# Mutations in a minibinder against restriction endonuclease subunit S

Target, restriction endonuclease subunit S: MYGLNAAAKDFDGINKYIRITDIDETSNKFVPNPLCSPEGDLDPKFLLKENELVFARTGASTGKSYLYDKKDGKLYFAGFLIKFHINKANPKFVFYNTLKSHYSNWVKVMSIRSGQPGINAEEYKRFQFKLPTLSEQEKIALFLSTVDKKIDFIENA

Starting binder: MSSDDEKERRAKERRELLKKLQEERKKLYEVKASYDDDNPEQIKKAARILAKIIELMVEVLKLQ

Backbone model:
Amino acid sequence: MYGLNAAAKDFDGINKYIRITDIDETSNKFVPNPLCSPEGDLDPKFLLKENELVFARTGASTGKSYLYDKKDGKLYFAGFLIKFHINKANPKFVFYNTLKSHYSNWVKVMSIRSGQPGINAEEYKRFQFKLPTLSEQEKIALFLSTVDKKIDFIENA
Amino acid sequence: MSSDDEKERRAKERRELLKKLQEERKKLYEVKASYDDDNPEQIKKAARILAKIIELMVEVLKLQ
């Protein structure tokens, strides 16, 4: 699902807007640049929810991923992002697989072999990686997210 | 030498340690998110990377 085609306006105090430029290149976190709101009427279908992952579909950041974090609040996603609702796998496990060289190499190959700029929604569905049992996915995701939380605490101290 | 030079030296060292920390974190993603629950070599590799991450975090704390 492609995002909202709305201009950005000054932050209204509650309705946040995530664009390609708001996804930090190193951490893949929402780091507003600057914090803004989408202009116009806000259709709730563009509101990010738990278990939702977005990908940049164009530009130098093609392939860049963000997993919705409820700490980011009420967050609408912009039109150069593609949303996937993750319901048959652990969403954090899927996200961590988008941070590996296997994924970044796949993005490079898709960008070279595609006759189109960027990567569209159907092309993103073709990304494949090994998928263990859901229980194992949960253990791996918990381990990695715990390590990330400790590192983030040190970086912000 | 001046105290400003020492502060700049510490700030540069902190930035370099944080960069190494990010590099080790990426190595952990490569190993752990690849899934191989029966491979003791992968378990050992993940443990070594985690040990390095802990060491780097301690070094960053010493510079505060």

All structures and outcomes here come from computational prediction, and none from experiment.

## Glutamine 22 to histidine, valine 60 to isoleucine

In the binder's first helix, Gln22 hydrogen-bonds to target Glu155; in its second, Val60 packs against target Ile154. The variant ranks higher than the starting design, and both mutations are carried forward. His22 keeps the hydrogen bond and Ile60 the packing. The larger isoleucine may cover Ile154 more fully, but either mutation could be responsible.

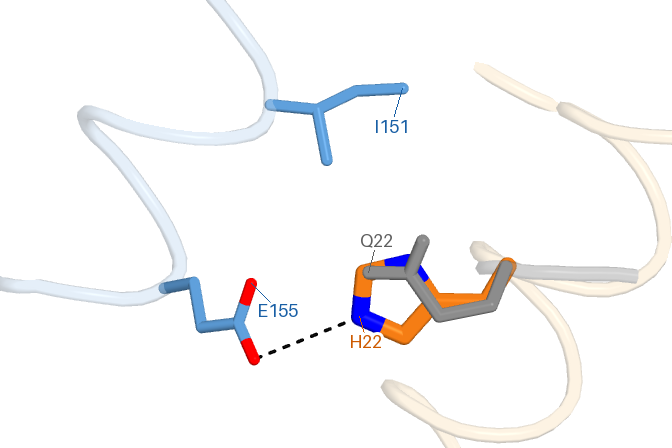
Glutamine 22 to histidine beside target Ile151 and Glu155, with the old side chain gray, the new one orange and target residues blue. Throughout, dashed lines are the polar contacts of just the one model drawn; the text follows the consensus of the predictions, so the two can differ.

## Leucine 21 to glutamate, arginine 25 to valine

Both first-helix residues touch target Ile151, and Arg25 also forms salt bridges with target Asp148 and Asp152. Predicted affinity is far lower than for the best design so far. No reliable binding pose emerges. Removing a positive charge and adding a negative one probably suits this acidic stretch poorly.

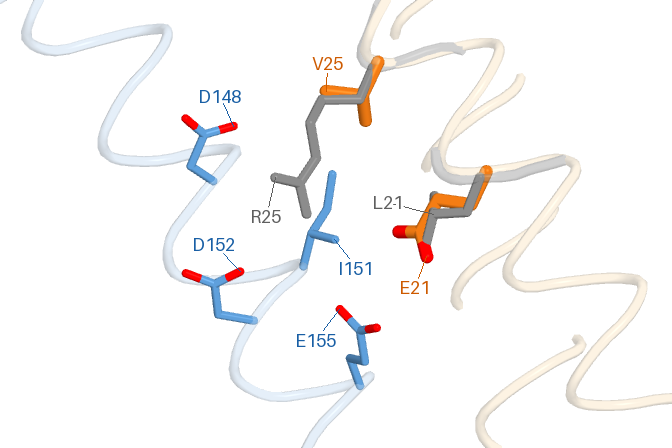
Both mutations, overlaid on the earlier pose, with target Asp148, Ile151, Asp152 and Glu155.

## Leucine 50 to methionine, leucine 61 to glutamate

On the second helix, Leu50 rests against target Phe143 and Leu61 against target Ile154. This variant is expected to be a stronger binder and becomes the best design so far. Met50 additionally reaches target Val147, while Glu61 still touches Ile154. The longer, flexible methionine plausibly helps, though its effect is not isolated.

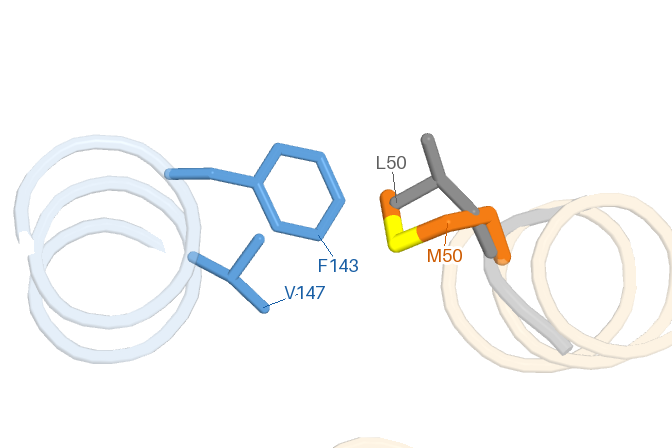
Leucine 50 to methionine with target Phe143 and Val147.

## Aspartate 37 to phenylalanine, glutamine 42 to valine

Asp37, in the binder's loop, lies near the like charge of target Glu136; second-helix Gln42 has no lasting target contact. The pair is predicted to diminish binding and is dropped. Phe37 packs against target Ile140, binder Ala33 gains packing on target Lys100, and Val42 remains uninvolved. These contacts do not explain the decline.

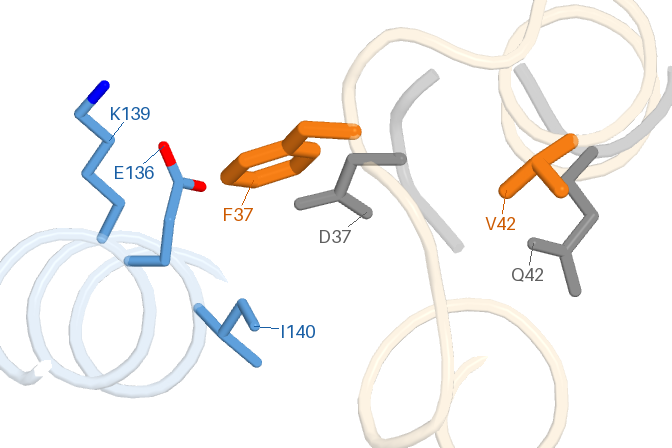
The mutations at binder positions 37 and 42 with target Glu136, Lys139 and Ile140.

## Tyrosine 29 to arginine, glutamate 30 to asparagine

First-helix Tyr29 packs among target Tyr96, Leu99, Leu144 and Asp148, hydrogen-bonding to the last. Its neighbor Glu30 packs against target Lys100 and Ser101 and hydrogen-bonds to the serine. The variant ranks far below the best design so far. Arg29 forms a salt bridge with Asp148 but packs only on Leu99, and Asn30 retains just the hydrogen bonds. The new charge pair apparently cannot replace the lost packing.

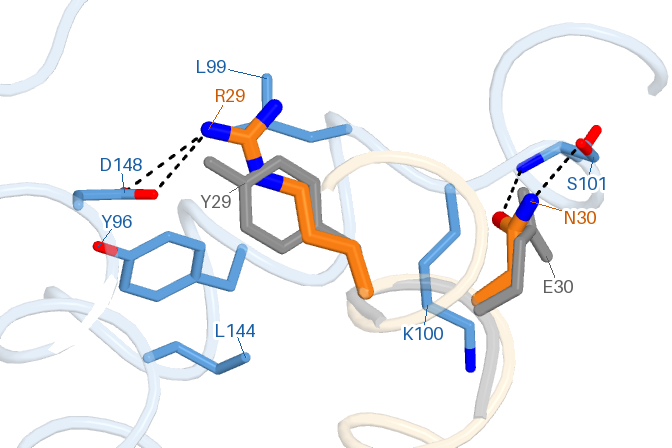
Both mutations among target Tyr96, Leu99, Lys100, Ser101, Leu144 and Asp148.

## Arginine 14 to tyrosine, tyrosine 35 to phenylalanine

First-helix Arg14 hydrogen-bonds to the backbone of target Ile154 and Glu155, while loop residue Tyr35 lies against target Leu131 and Pro132. A weaker binder is expected. Tyr14 bonds only to Glu155, and Phe35 moves to target Ile140. Arginine may be better at reaching backbone oxygens near the end of the target helix, though the loop change could also matter.

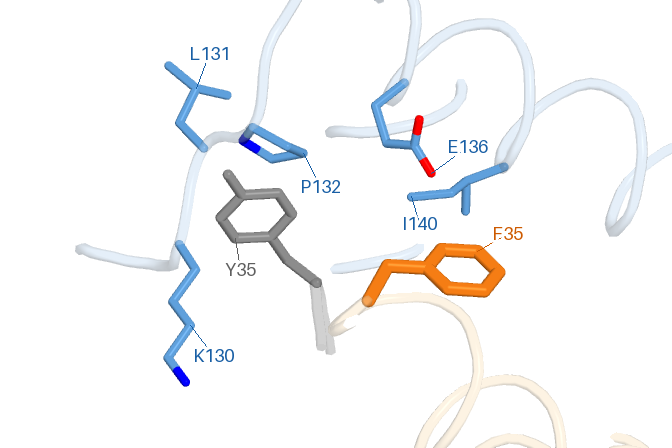
Tyrosine 35 to phenylalanine with target Lys130, Leu131, Pro132, Glu136 and Ile140.

## Lysine 32 to methionine, methionine 57 to leucine

First-helix Lys32 packs against target Phe143 and Leu144, and second-helix Met57 against target Ile154. Predicted affinity is lower. Both replacements keep these partners, although binder Glu30 loses its packing on target Ser101 and binder Asp37 leaves target Glu136. The contacts offer no clear cause.

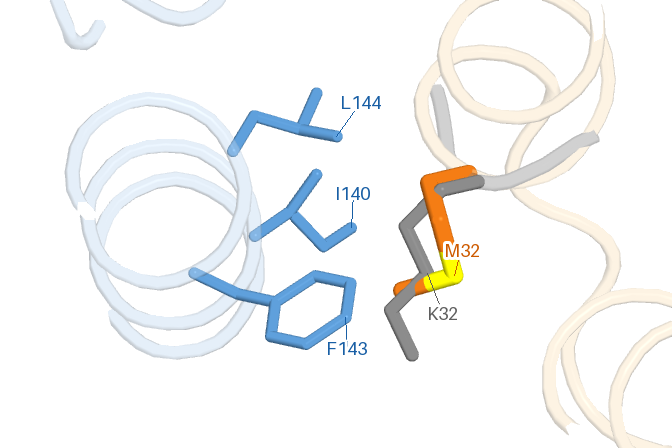
Lysine 32 to methionine with target Ile140, Phe143 and Leu144.

## Tyrosine 29 to histidine, alanine 33 to aspartate

Tyr29 occupies the target site between Tyr96, Leu99, Leu144 and Asp148, and the backbone of loop residue Ala33 hydrogen-bonds to target Lys100. These mutations are predicted to diminish binding sharply. His29 still hydrogen-bonds to Asp148 but no longer packs against it or Leu99. Asp33 forms a salt bridge with Lys100, and binder Tyr35 loses target Pro132. The smaller, more polar ring probably fills the site less well.

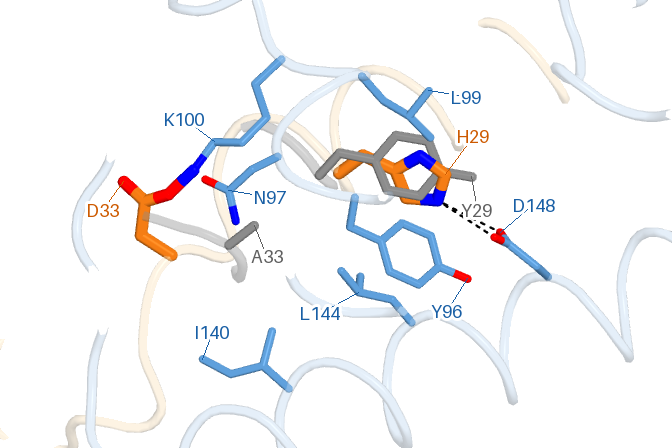
Both mutations with target Tyr96, Leu99, Lys100, Leu144 and Asp148.

## Leucine 18 to alanine, leucine 21 to threonine

These first-helix leucines touch target Glu155 and Ile151, respectively. The variant ranks much lower. The smaller residues keep the same partners, and binder Ile53 and Met57 close on Ile151. Binder His22 trades its hydrogen bond to Glu155 for packing on target Thr26. Shorter side chains likely bury less nonpolar surface.

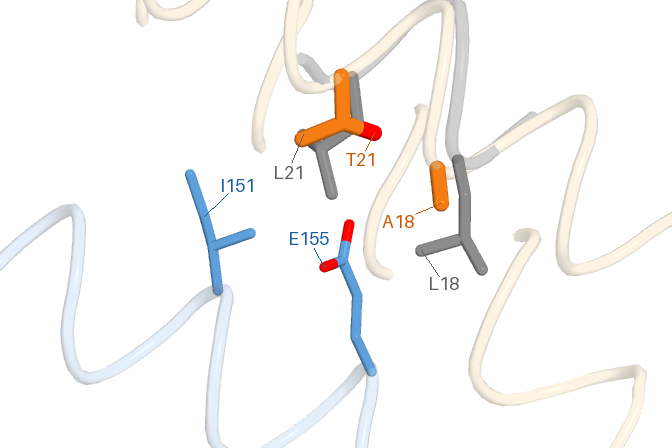
The mutations at binder positions 18 and 21 with target Ile151 and Glu155.

## Leucine 21 to phenylalanine, lysine 32 to glutamine

Leu21 meets target Ile151, while Lys32 lies across target Phe143 and Leu144. The result is expected to be a far weaker binder, and its placement on the target is uncertain. A rigid ring may crowd position 21, or glutamine may lack the nonpolar reach of lysine.

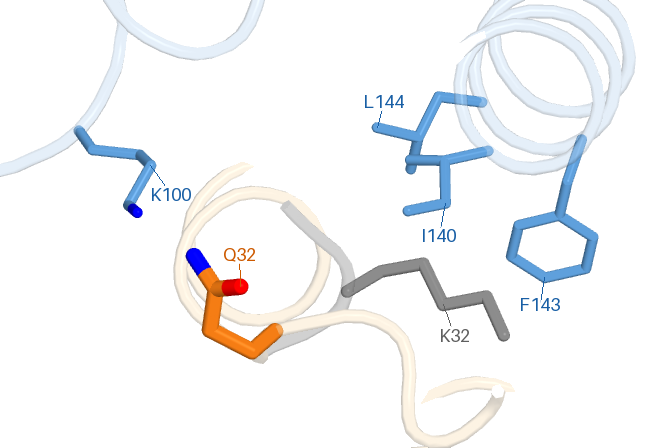
Lysine 32 to glutamine, overlaid on the earlier pose, with target Lys100, Ile140, Phe143 and Leu144.

## Alanine 33 to arginine, tyrosine 35 to leucine

In the loop, Ala33 makes a backbone hydrogen bond to target Lys100, and Tyr35 contacts target Leu131 and Pro132. Predicted affinity falls. The binder shifts, putting Arg33 on target Phe143, Leu35 on target Glu136 and binder Asp36 near that same acid. Binder Lys32 loses its packing, and binder Arg25 its salt bridge to target Asp152. The reshaped loop seems to disturb the first helix.

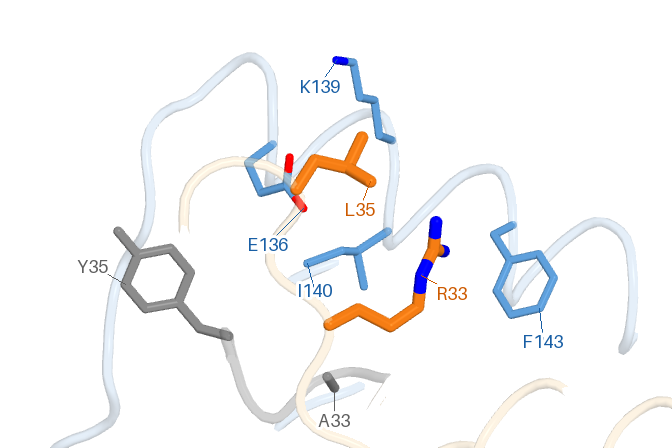
Both mutations, with the old binder overlaid on the new pose, beside target Glu136, Lys139, Ile140 and Phe143.

## Arginine 25 to valine, methionine 50 to phenylalanine

Arg25 pairs with target Asp148 and Asp152 and touches Ile151; Met50 covers target Phe143 and Val147. This variant ranks far lower. It adopts a different pose, with Val25 on target Ile151 and Ile154 and Phe50 on target Val147 and Lys150. The missing salt bridges may have held the helix in register.

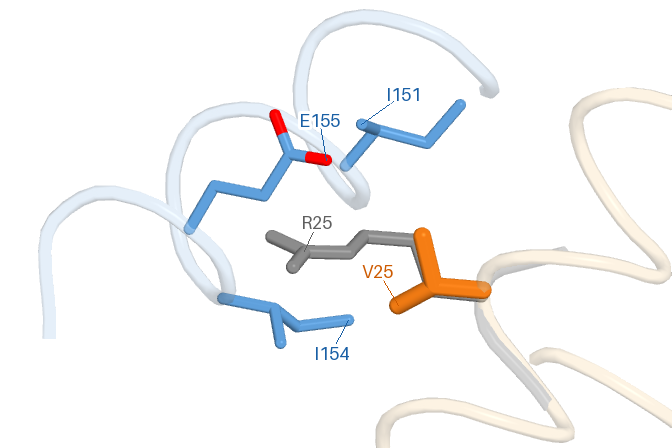
Arginine 25 to valine, with the old binder overlaid on the new pose, near target Ile151, Ile154 and Glu155.

## Alanine 33 to serine, isoleucine 53 to leucine

Ala33 bonds through its backbone to target Lys100, and second-helix Ile53 only grazes target Ile151. The variant is expected to bind more weakly. Ser33 merely brushes target Phe93, Lys100, Ile140 and Leu144, and Leu53 makes only faint contact with target Val147 and Ile151. Loss of the backbone hydrogen bond may contribute.

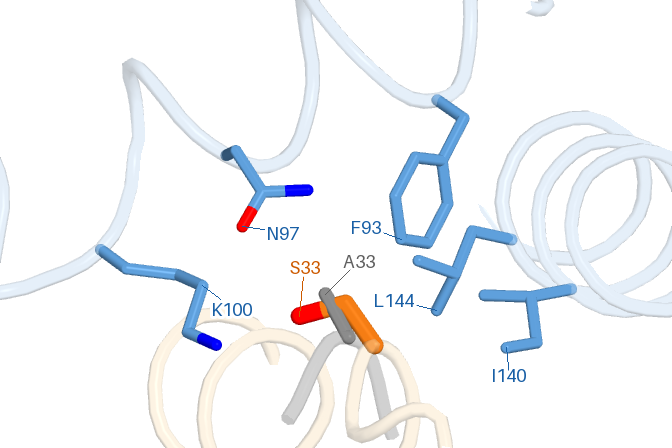
Alanine 33 to serine with target Phe93, Asn97, Lys100, Ile140 and Leu144.

## Arginine 14 to tryptophan, tyrosine 29 to aspartate

Arg14 bonds to the target backbone at Ile154 and Glu155, and Tyr29 combines broad packing with a hydrogen bond to target Asp148. Predicted affinity drops steeply, and no dependable pose is found. Aspartate would remove the ring and bring a like charge toward Asp148, while tryptophan may not reproduce the arginine's bonds.

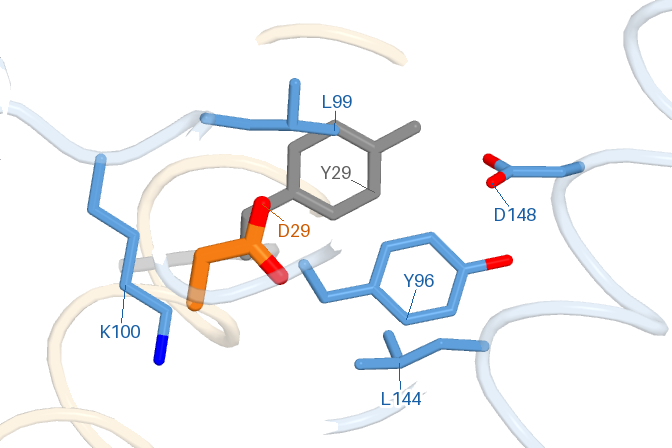
Tyrosine 29 to aspartate with target Tyr96, Leu99, Lys100, Leu144 and Asp148.

## Arginine 25 to glutamate, glutamate 61 to aspartate

Arg25 bridges target Asp148 and Asp152, while Glu61 leans on target Ile154. The mutations are predicted to diminish binding greatly, leaving the pose unresolved. Charge reversal beside the aspartates is the likelier cause, consistent with both variants carrying Val25.

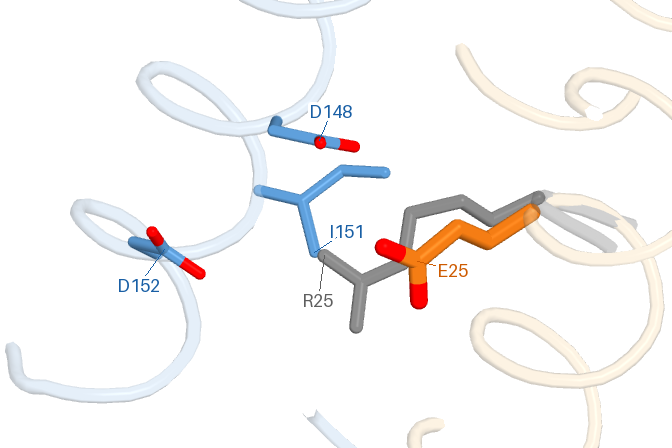
Arginine 25 to glutamate, overlaid on the earlier pose, with target Asp148, Ile151 and Asp152.

## Leucine 21 to arginine, tyrosine 35 to phenylalanine

Leu21 packs against target Ile151, and Tyr35 against target Leu131 and Pro132. The variant ranks far lower and has no trustworthy pose. Phe35 accompanied a milder decline earlier, which suggests that a long, charged residue at position 21 fits poorly against Ile151.

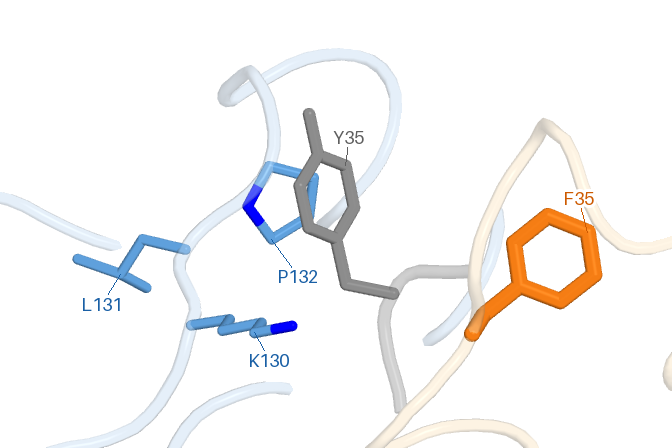
Tyrosine 35 to phenylalanine, overlaid on the earlier pose, with target Lys130, Leu131 and Pro132.

## Aspartate 37 to phenylalanine, methionine 50 to tyrosine

Asp37 sits near the negative charge of target Glu136, and Met50 contacts target Phe143 and Val147. Together the mutations are predicted to boost binding, and both are kept. Phe37 packs against target Pro132, Glu136 and Ile140, while Tyr50 retains the methionine's partners. Binder Met57 gains target Ile151, although binder Glu30 and Tyr35 each lose some packing. Replacing repulsion with packing plausibly helps, but Phe37 ranked lower when paired with Val42, so its value may depend on context.

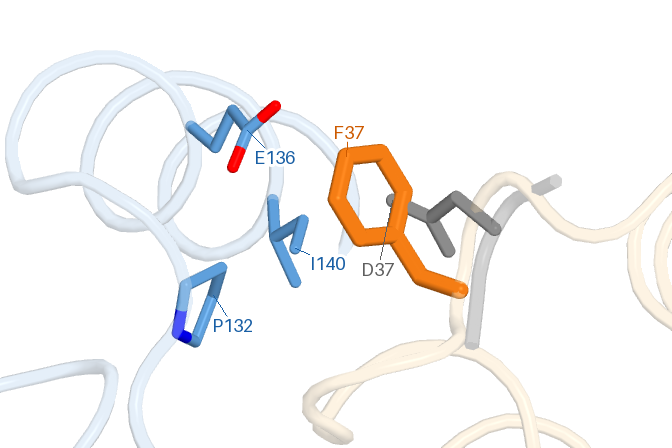
Aspartate 37 to phenylalanine with target Pro132, Glu136 and Ile140.

## Glutamate 30 to asparagine, aspartate 38 to lysine

Glu30 packs against target Lys100 and hydrogen-bonds to target Ser101; loop residue Asp38 lies near target Glu136. Predicted affinity is much lower than for the best design so far. Asn30 preserves the contacts, and Lys38 finds no lasting partner. Binder Lys32 loses target Phe143 and Leu144, and binder Ala33 its backbone bond to target Asn97, suggesting that the junction of helix and loop loosens.

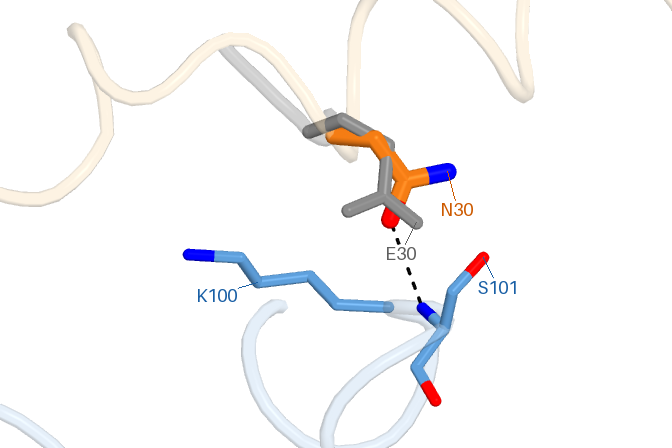
Glutamate 30 to asparagine with target Lys100 and Ser101.

## Lysine 26 to glutamine, serine 34 to glycine

First-helix Lys26 has no persistent target contact, and loop residue Ser34 lightly touches target Phe93, Lys100, Pro132 and Ile140. A much weaker binder is expected. Gln26 gains a hydrogen bond to the backbone of target Leu99, Gly34 skims only Lys100, and binder Tyr35 loses target Leu131. Glycine may make the loop too flexible, but the contacts hardly explain so large a fall.

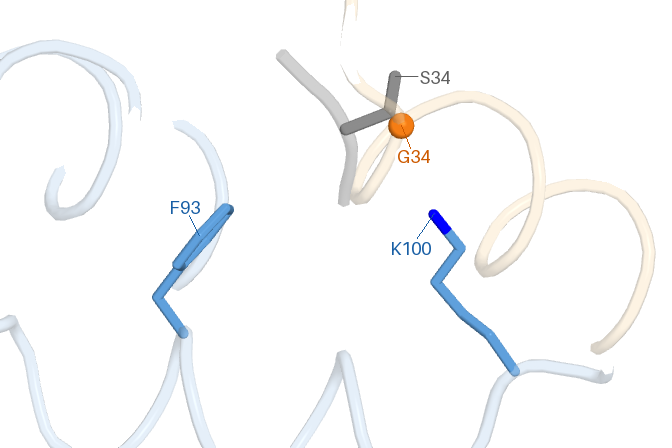
Serine 34 to glycine with target Phe93 and Lys100.

## The best design and what the target favors

The best design overall carries His22, Phe37, Tyr50, Ile60 and Glu61. It ranks far above the starting binder and has a confidently predicted interface.

Final binder: MSSDDEKERRAKERRELLKKLHEERKKLYEVKASYDFDNPEQIKKAARIYAKIIELMVEIEKLQ

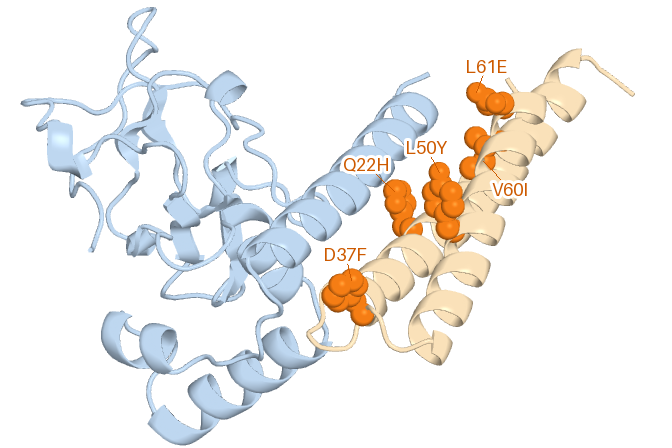
The final complex, with the target pale blue, the binder pale orange and side chains that differ from the start as orange spheres.

Because mutations came in pairs, single-position preferences are inferences. The predictions favor a first helix with arginine at 25 for target Asp148 and Asp152, tyrosine at 29 for the site around target Tyr96, Leu99, Leu144 and Asp148, and leucine at 21 for target Ile151. Every variant altering one of these ranks far lower. Binder Arg14, His22 and Glu30 supply flanking hydrogen bonds.

The target's nonpolar strip of Phe143, Val147, Ile151 and Ile154 favors broad packing, supplied by binder Leu28, Lys32, Tyr50, Met57 and Ile60. In the loop, the predictions favor retaining Ala33, Ser34 and Tyr35, with phenylalanine at 37 beneficial in combination with Tyr50. They disfavor acids facing the target's aspartates, smaller, aromatic or charged residues at 21, and trading established packing for a new salt bridge.